# A nanobody on the aromatic loops of a DNA repair methyltransferase

The surface covered by the starting nanobody was rich in aromatic rings and prolines, carried on loops and short strands and bordered by helices. It belonged to a methylated-DNA--[protein]-cysteine S-methyltransferase from Bacillota. The structures and binding effects described here came from a prediction model and are presumably reasonable guesses, but none was measured.

Target sequence: MSRRPFTPERLNARYVFTPWGWGWLLASPRGLWAFSWPWGSREEAAAGLERALKNGPCSPGFEKNRILEQAAEALLAFFQGFPQQLEEVPLEAGRFTPWQRRVYGVVRAIPPGETRSYGRVAEECGKPGGARAVGQALAANPLPLFIPCHRVVYGDGRLGGYGCGGPGLKECLLSLERRERG

Starting nanobody: QVQLVESGGGLVQAGGSLRLSCAVSGRLASSYPLGWFRQAPGKEREFVATISSSDGATLYADSVKGRFTISRDTAKNMVFLQMNSLKIEDTALYYCAVFDLIPGGGGGPSRLRIYWGQGTQVTVSS

This is the structural model for those sequences.
């Protein structure tokens, strides 16, 4: 297995206020790099960003950035019942392993208001029986909502874990998305 | 114990105005976002407006921008929704909400718990 080289990136950051809390976004010139949400205040989000950057590729700028504006706009549209814009935001896939790219691609294609089992996602990724490996990739998801890991559940319909905001948040997200279908 | 008590709903003619109030009591820190949601008959609950406790930033659904204003009185733990130019489509049960963001272990993002009030009815007649 080849190791992907880490390339220094010029990252830009932006804070975003959503109906469910504050978040921070990071983008490279090619696409969205990370999203961390929710936080109780801008100050808490800023502290979280500082901690994340201690081990990150570089210090970000805060200049206006088209990808960050698009991402913030897509997040706000999501809460107004228009989740499809999240799928249009370019992602920095260079940061993903080949396995992560396969999993995130399959998951990103799950329509709002629908779910898939971990096992089905594994089969679509070409790894039947790989449900645990899918779960590990989704736990490492740096782009919640943009890569909609909340749409992946157990085969019996149980929600399972959700690293960003816990299972209560996953339930709220799935409930919000059902409005699109009906 | 967290309690959310809405008031100020009622029957109003289209084009009219109402002001909703929400009293938040209990142990929630003033740094949490506070907001209003609504649910029309036969529809899912939808976002209306929210205000950040920490810096007063506001956010509105497109359907209410320019007509509704969210505000708060931090000293009294009150949140208000001033509703102007009301339309028949604004008829709904209006809920106050507190987004209790519990700090995550290891310095990660917060876990979310949403507390809801019982709701106050707004009915807009033609």
């Amino acid at each position: 297995m080849s190791r992907r080289p880490f390339t220094p990136e010029r990252l830009n950051a932006r804070y975003v206020f959503t109906p469910w809390g504050w978040g921070w976004l990071l983008a490279s010139p090619r696409g969205l790099w990370a999203f961390s949400w929710p936080w109780g205040s801008r100050e808490e989000a800023a502290a979280g960003l500082e901690r994340a950057l201690k081990n990150g590729p570089c210090s970000p700028g805060f200049e206006k950035n088209r990808i960050l504006e698009q991402a913030a706009e897509a997040l706000l549209a999501f809460f107004q019942g228009f989740p499809q814009q999240l799928e249009e935001v370019p992602l920095e896939a260079g940061r993903f392993t080949p396995w992560q790219r396969r999993v995130y691609g399959v998951v990103r294609a799950i329509p709002p208001g629908e779910t898939r089992s971990y096992g089905r996602v594994a089969e679509e990724c070409g790894k039947p029986g790989g449900a645990r490996a899918v779960g590990q990739a989704l736990a490492a998801n740096p782009l919640p909502l943009f890569i909609p890991c909340h749409r992946v559940v157990y085969g019996d319909g149980r929600l399972g874990g959700y690293g960003c905001g816990g299972p209560g948040l996953k339930e709220c997200l799935l409930s919000l998305e059902r409005r699109e279908r009906g | 114990q967290v309690q959310l008590v809405e008031s100020g709903g009622g029957l109003v003619q289209a084009g009219g105005s109402l002001r909703l109030s929400c009293a938040v009591s209990g142990r929630l820190a003033s740094s949490y976002p506070l907001g209003w949601f609504r649910q029309a008959p036969g529809k899912e609950r939808e976002f209306v407006a929210t205000i950040s406790s920490s810096d007063g930033a506001t956010l509105y659904a497109d359907s209410v921008k320019g007509r509704f204003t969210i505000s708060r009185d931090t000293a009294k733990n009150m949140v208000f929704l001033q509703m102007n130019s009301l339309k028949i489509e604004d008829t709904a049960l209006y809920y106050c909400a507190v987004f209790d963001l519990i700090p995550g272990g290891g310095g990660g993002p917060s876990r979310l718990r949403i507390y809801w009030g019982q709701g106050t009815q707004v009915t807009v007649s033609s």

Numbering runs sequentially along each chain and follows no antibody scheme. All mutations were in the binder, and each trial was built on, and compared with, the best design so far, called the incumbent.

## CDR3 and the edge of CDR2

The first trial made L101F in CDR3, where leucine lay against the target's P38, W39 and G40. The variant was predicted to outperform the incumbent in binding and replaced it. Phenylalanine kept those contacts and reached target G21, while binder S110 gained a backbone hydrogen bond to target G165. A flat ring probably suited this spot because glycines leave their backbone exposed for it to lie on.

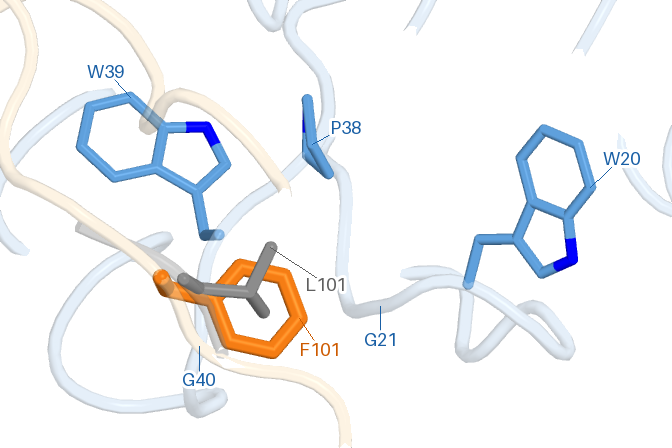
L101F is shown with target W20, G21 and P38 to G40, the old side chain in gray, the new one in orange and the target in blue. Throughout, dashed lines are the polar contacts of just the one model drawn; the text follows the consensus of the predictions, so the two can differ.

P109I replaced a CDR3 proline that rested on target W37, P38, W39 and C164. It seemed to diminish predicted affinity sharply and was discarded. The model could not place the variant reliably, so its contacts were unknown. Proline both restricts the backbone and fits well against aromatic rings, and isoleucine may have sacrificed either benefit.

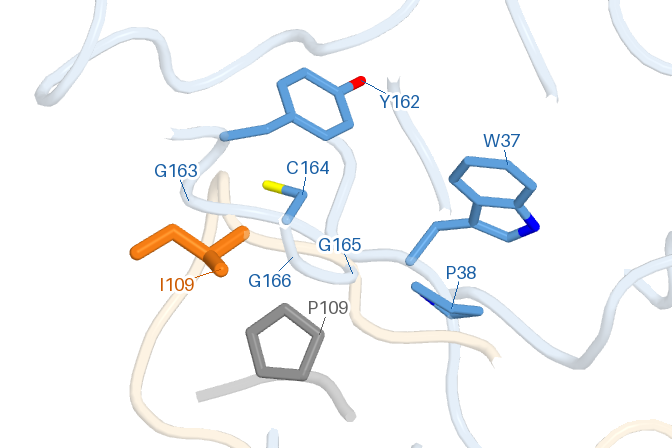
P109I is overlaid on the earlier pose, with target W37, P38 and Y162 to G166.

S54T in CDR2 came with R111G in CDR3. The serine only grazed target W22, S41, R42 and E43, and the arginine leaned on target G165. The pair appeared detrimental to modelled binding and was dropped. No dependable pose emerged. Glycine may have loosened CDR3, but the cost could not be assigned to either mutation.

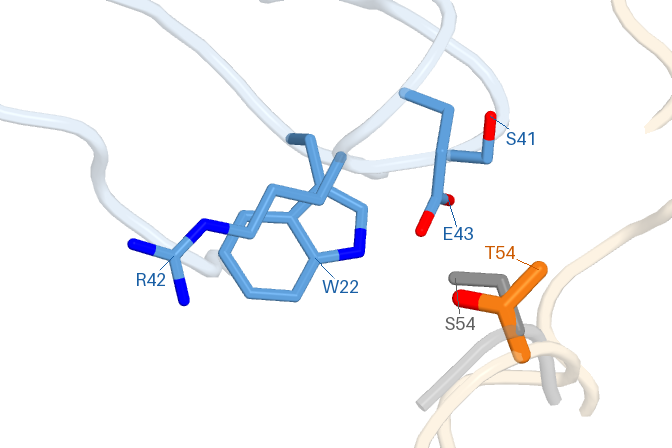
S54T is shown with target W22, S41, R42 and E43.

S110L changed a CDR3 serine whose backbone was hydrogen-bonded to the backbones of target P38 and G165. For this variant, the interface was predicted to bind far worse, and serine stayed. The binding geometry was again uncertain. Leucine could in principle make the same backbone bonds, so its bulk may have prevented the close approach they required.

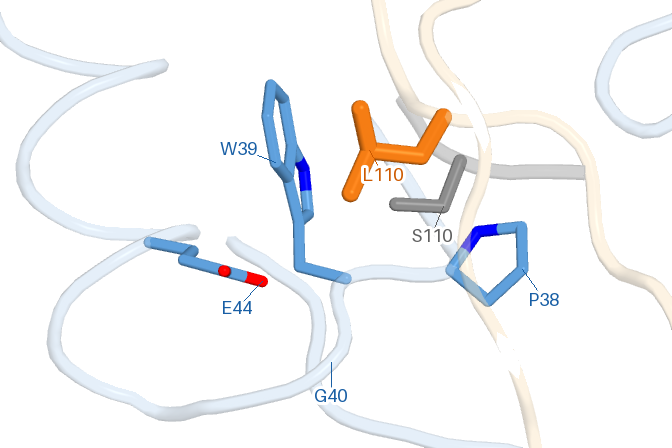
S110L is shown with target P38, W39, G40 and E44.

P109V returned to the proline lying against target W37, P38, W39 and C164. The computed verdict was that binding worsened, and the incumbent stood. Valine left those partners and merely brushed target G163, while binder G107 lost its backbone hydrogen bond to target R51. As with isoleucine, hydrophobic character alone seemed unable to replace the proline ring.

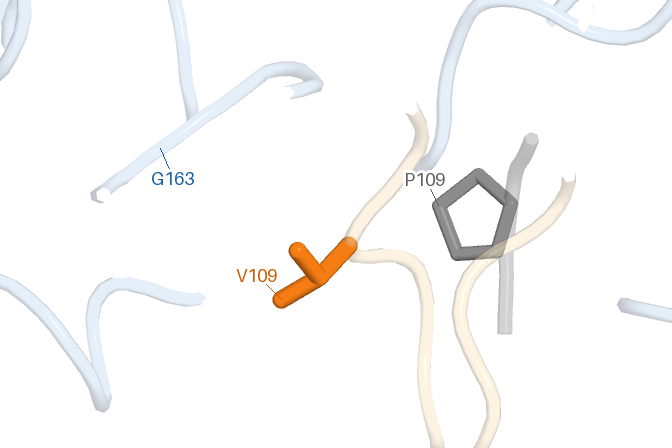
P109V is shown in the variant's pose, with target G163.

## CDR1, CDR2 and the loop around target W20

The next trial combined P33I in CDR1, where proline touched target F17, with G104R in CDR3, where glycine had no lasting contact. The variant's predicted binding far outperformed the incumbent's, and both mutations were carried forward. I33 settled against target W20, and R104 formed a hydrogen bond to the backbone of target G163, although binder S52 lost its hold on target W22. A branched hydrocarbon suits a tryptophan face, and arginine can reach a distant carbonyl. Either or both could have produced the gain.

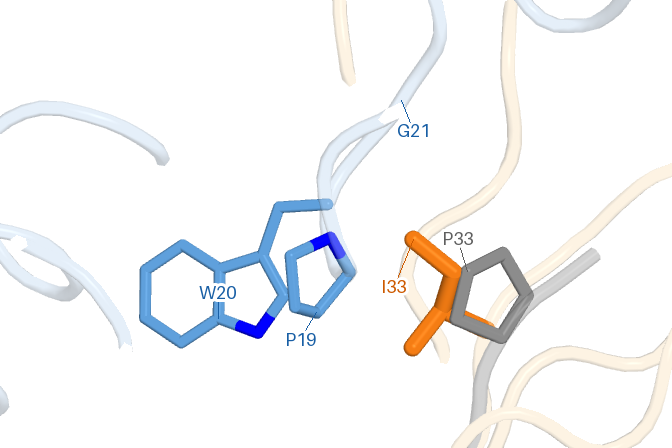
P33I is shown in the variant's pose, with target P19, W20 and G21.

A57T and L59Y altered CDR2, where alanine met target F17 and leucine met target P19 and F79. Together they seemed to leave predicted affinity intact and were not adopted. T57 added target W22. Y59 kept P19, exchanged F79 for F17 and L76, and hydrogen-bonded to the L76 backbone. This edge apparently had room for larger side chains, but the new contacts may only have offset what was given up.

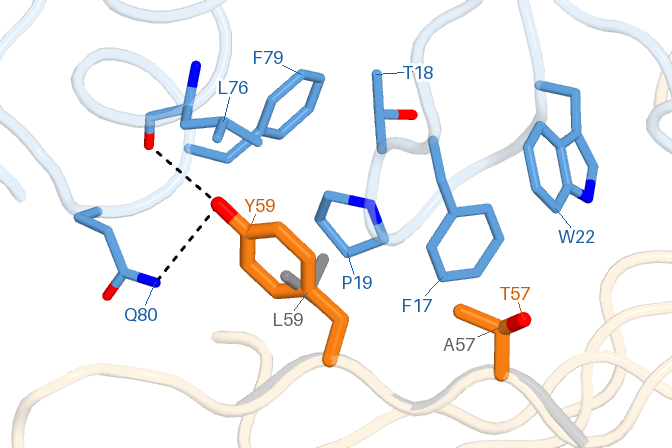
L59Y and A57T are shown with target F17, T18, P19, W22, L76, F79 and Q80.

## The patch around target G165 and its flanks

L112Q changed a CDR3 leucine that touched target P38 and L169 and shared a backbone hydrogen bond with target G165. It appeared severely detrimental to predicted binding and was rejected. Glutamine still touched L169 and hydrogen-bonded to the backbones of G165 and G166, but the nanobody shifted, parting binder F99 from target W20 and binder F101 from target G21. The polar bonds probably repaid too little for the disturbed hydrophobic fit.

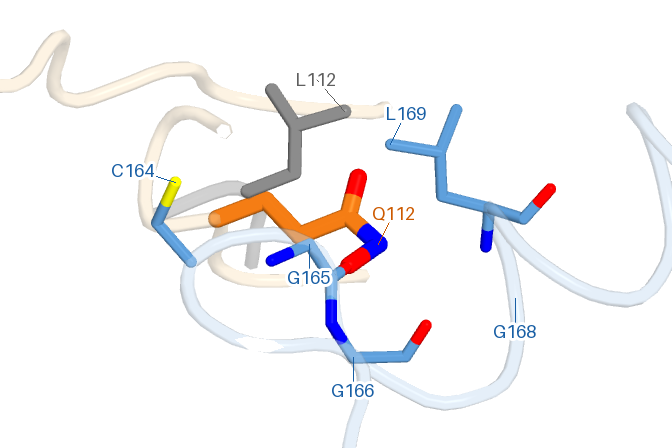
L112Q is shown with target C164, G165, G166, G168 and L169.

L59E and R104M replaced the leucine beside target P19 and F79 and the arginine bonded to the backbone of target G163. For this variant, the modelled interface bound worse, so neither was kept. E59 lay against target F17 and P19, and M104 found no stable partner. Placing a charge among nonpolar rings may have been costly, as may losing the arginine, and the trial could not separate the two.

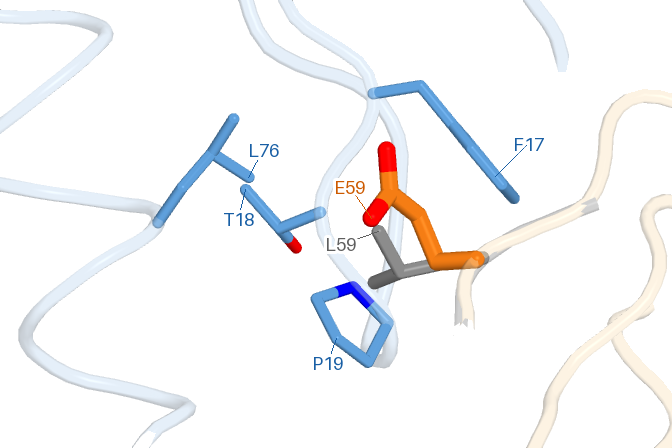
L59E is shown with target F17, T18, P19 and L76.

G107Y and P109L were made together in CDR3. The glycine skimmed target W39, G48 and R51, while the proline lay on target W37, P38 and W39. By prediction, binding worsened, and the incumbent remained. In a shifted pose, Y107 met target A52, and L109 met target W37, P144 and L169 while leaving P38 and W39. The result agreed with the earlier proline replacements, though tyrosine could also have reshaped the loop.

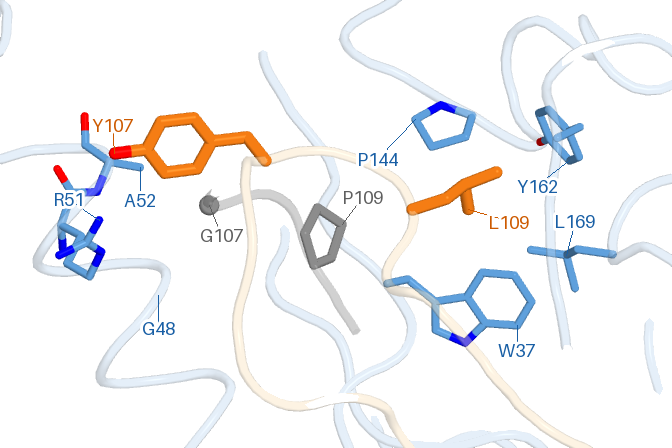
P109L and G107Y are shown with target W37, G48, R51, A52, P144, Y162 and L169.

L112Y put an aromatic ring in place of the leucine that touched target P38 and L169 and bonded to the G165 backbone. The variant was predicted to underperform the incumbent by a wide margin and was set aside. Tyrosine kept the G165 bond, reached target Y162 and hydrogen-bonded to the backbones of G166 and L169. Yet the nanobody moved, and binder F99 again lost target W20. Both replacements at 112 suggested that leucine's compact, nonpolar shape helped hold the wider interface in register.

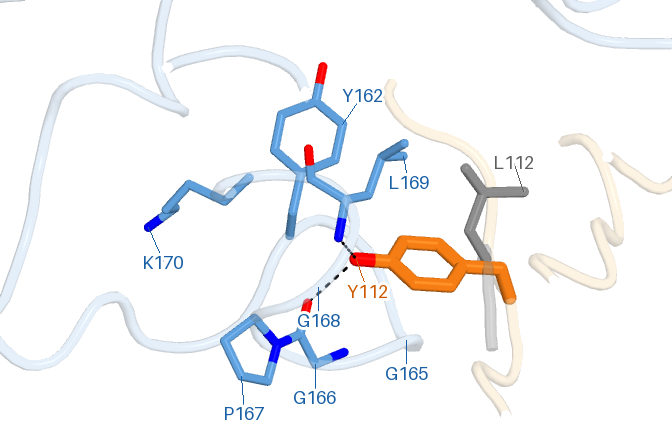
L112Y is shown with target Y162 and G165 to K170.

## Around target P19, W20 and W39

F101Y added a hydroxyl to the CDR3 ring lying on target G21, P38, W39 and G40. It seemed to diminish computed affinity, and phenylalanine was retained. Tyrosine preserved those contacts and added a hydrogen bond to the backbone of target W20, so the contacts did not explain the decline. Perhaps stripping water from the hydroxyl cost more than its bond returned.

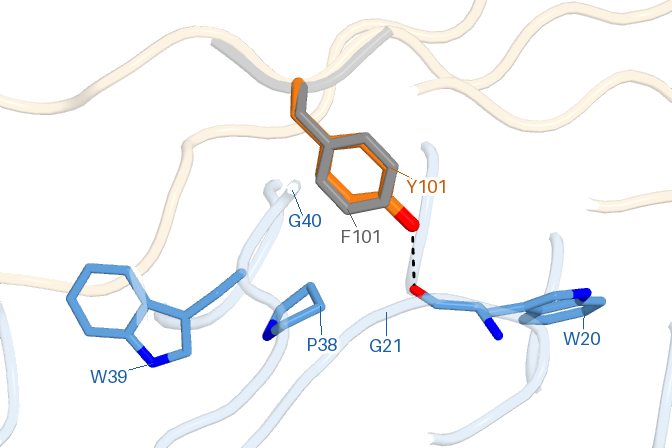
F101Y is shown with target W20, G21, P38, W39 and G40.

A57P in CDR2 was paired with R113I in CDR3. The alanine touched target F17, whereas the arginine had no persistent partner. The pair appeared beneficial to predicted binding, and the variant became the incumbent. P57 spread across target F17, T18 and P19, I113 stayed clear of the target, and binder R104 lost its hydrogen bond to target G163. Proline plausibly supplied a rigid, nonpolar surface for the target's rings, although an indirect contribution from I113 could not be excluded.

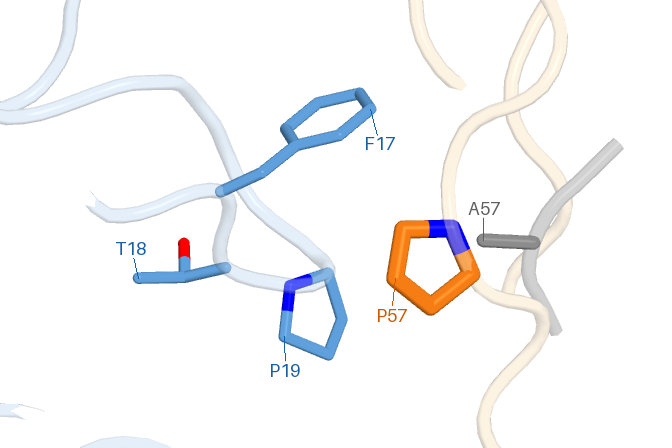
A57P is shown with target F17, T18 and P19.

G108S gave a side chain to a CDR3 glycine in glancing contact with target W39. For this variant, the interface was expected to bind worse, and glycine stayed. Serine touched W39 just as lightly, but the pose shifted, moving binder I33 from target W20 to F17 and separating binder F37 from target C172. The loop may have needed a backbone conformation that glycine adopts most easily.

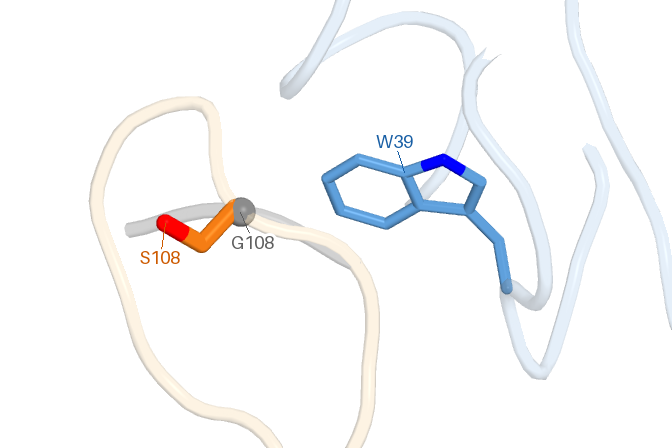
G108S is shown with target W39.

I33S and L59P replaced the CDR1 isoleucine on target W20 and the CDR2 leucine on target P19 and F79. The modelled verdict was that binding worsened greatly, and both were discarded. The nanobody took up a different pose, with S33 against target P19 and P59 against target W20. Serine offered less nonpolar surface, and proline may have distorted the CDR2 strand. Either could have unseated the binder.

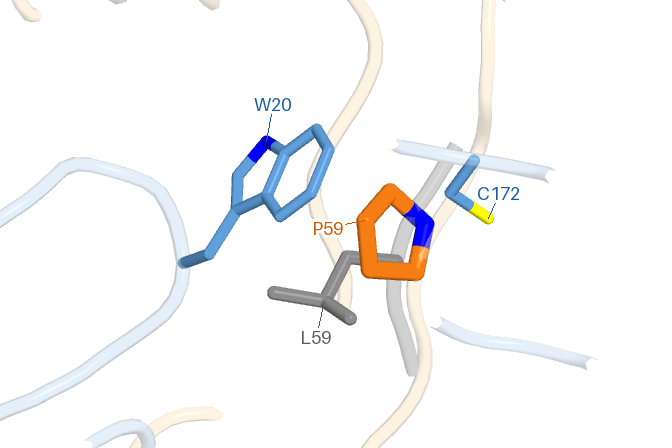
L59P is shown in the variant's pose, with target W20 and C172.

S31L and P109D changed a CDR1 serine that touched target G40 and hydrogen-bonded to its backbone, and the CDR3 proline on target W39. Predicted binding fell far below the incumbent's, and the variant was rejected. In a displaced pose, L31 still touched G40 but lacked the hydrogen bond, and D109 made no lasting contact. The loss of proline was again a likely cause, though the missing serine hydroxyl may have added to it.

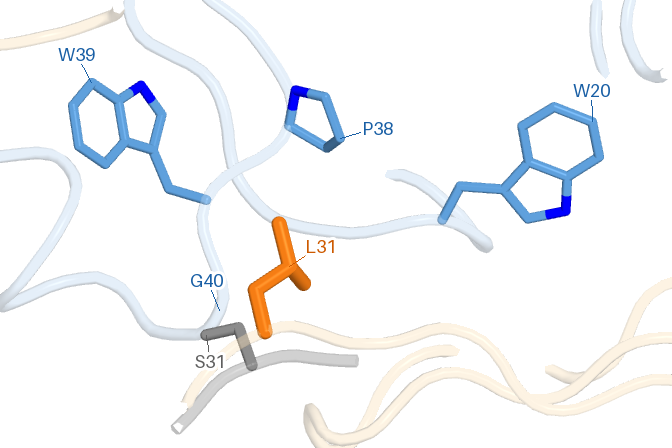
S31L is shown with target W20, P38, W39 and G40.

## The whole interface

The best design carried P33I, A57P, L101F, G104R and R113I. It was predicted to bind far better than the starting nanobody, with a confidently modelled interface.

Final nanobody: QVQLVESGGGLVQAGGSLRLSCAVSGRLASSYILGWFRQAPGKEREFVATISSSDGPTLYADSVKGRFTISRDTAKNMVFLQMNSLKIEDTALYYCAVFDFIPRGGGGPSRLIIYWGQGTQVTVSS

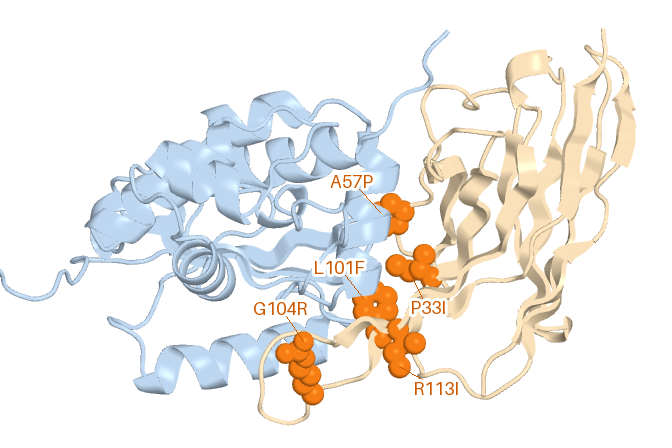
The final complex is shown with the target in pale blue, the binder in pale orange and the changed side chains as orange spheres.

The predictions favored nonpolar cover for the target's aromatic loops. Binder I33, F47, T50 and F99 gathered around target W20, P57 lay along F17 to P19, and L59 met P19 and F79. The best-supported preferences were in CDR3: an aromatic ring without a hydroxyl at 101 against target P38 to G40, proline at 109 against W39, and leucine at 112 against G165 and L169. Glycine at 108 and serine at 110 were also preferred over the larger residues tried. The support for I33 and P57 came only from paired mutations.

The framework, never mutated, completed the modelled interface. Binder F37 and W116 touched target C172, while binder E44 and R45 formed salt bridges with target R178 and E171, respectively.

The predictions argued against replacing P109, enlarging the small residues beside it, or trading a snug nonpolar fit for extra hydrogen bonds. At 101 and 112, polar replacements made new bonds to the target's backbone and were still predicted to bind worse.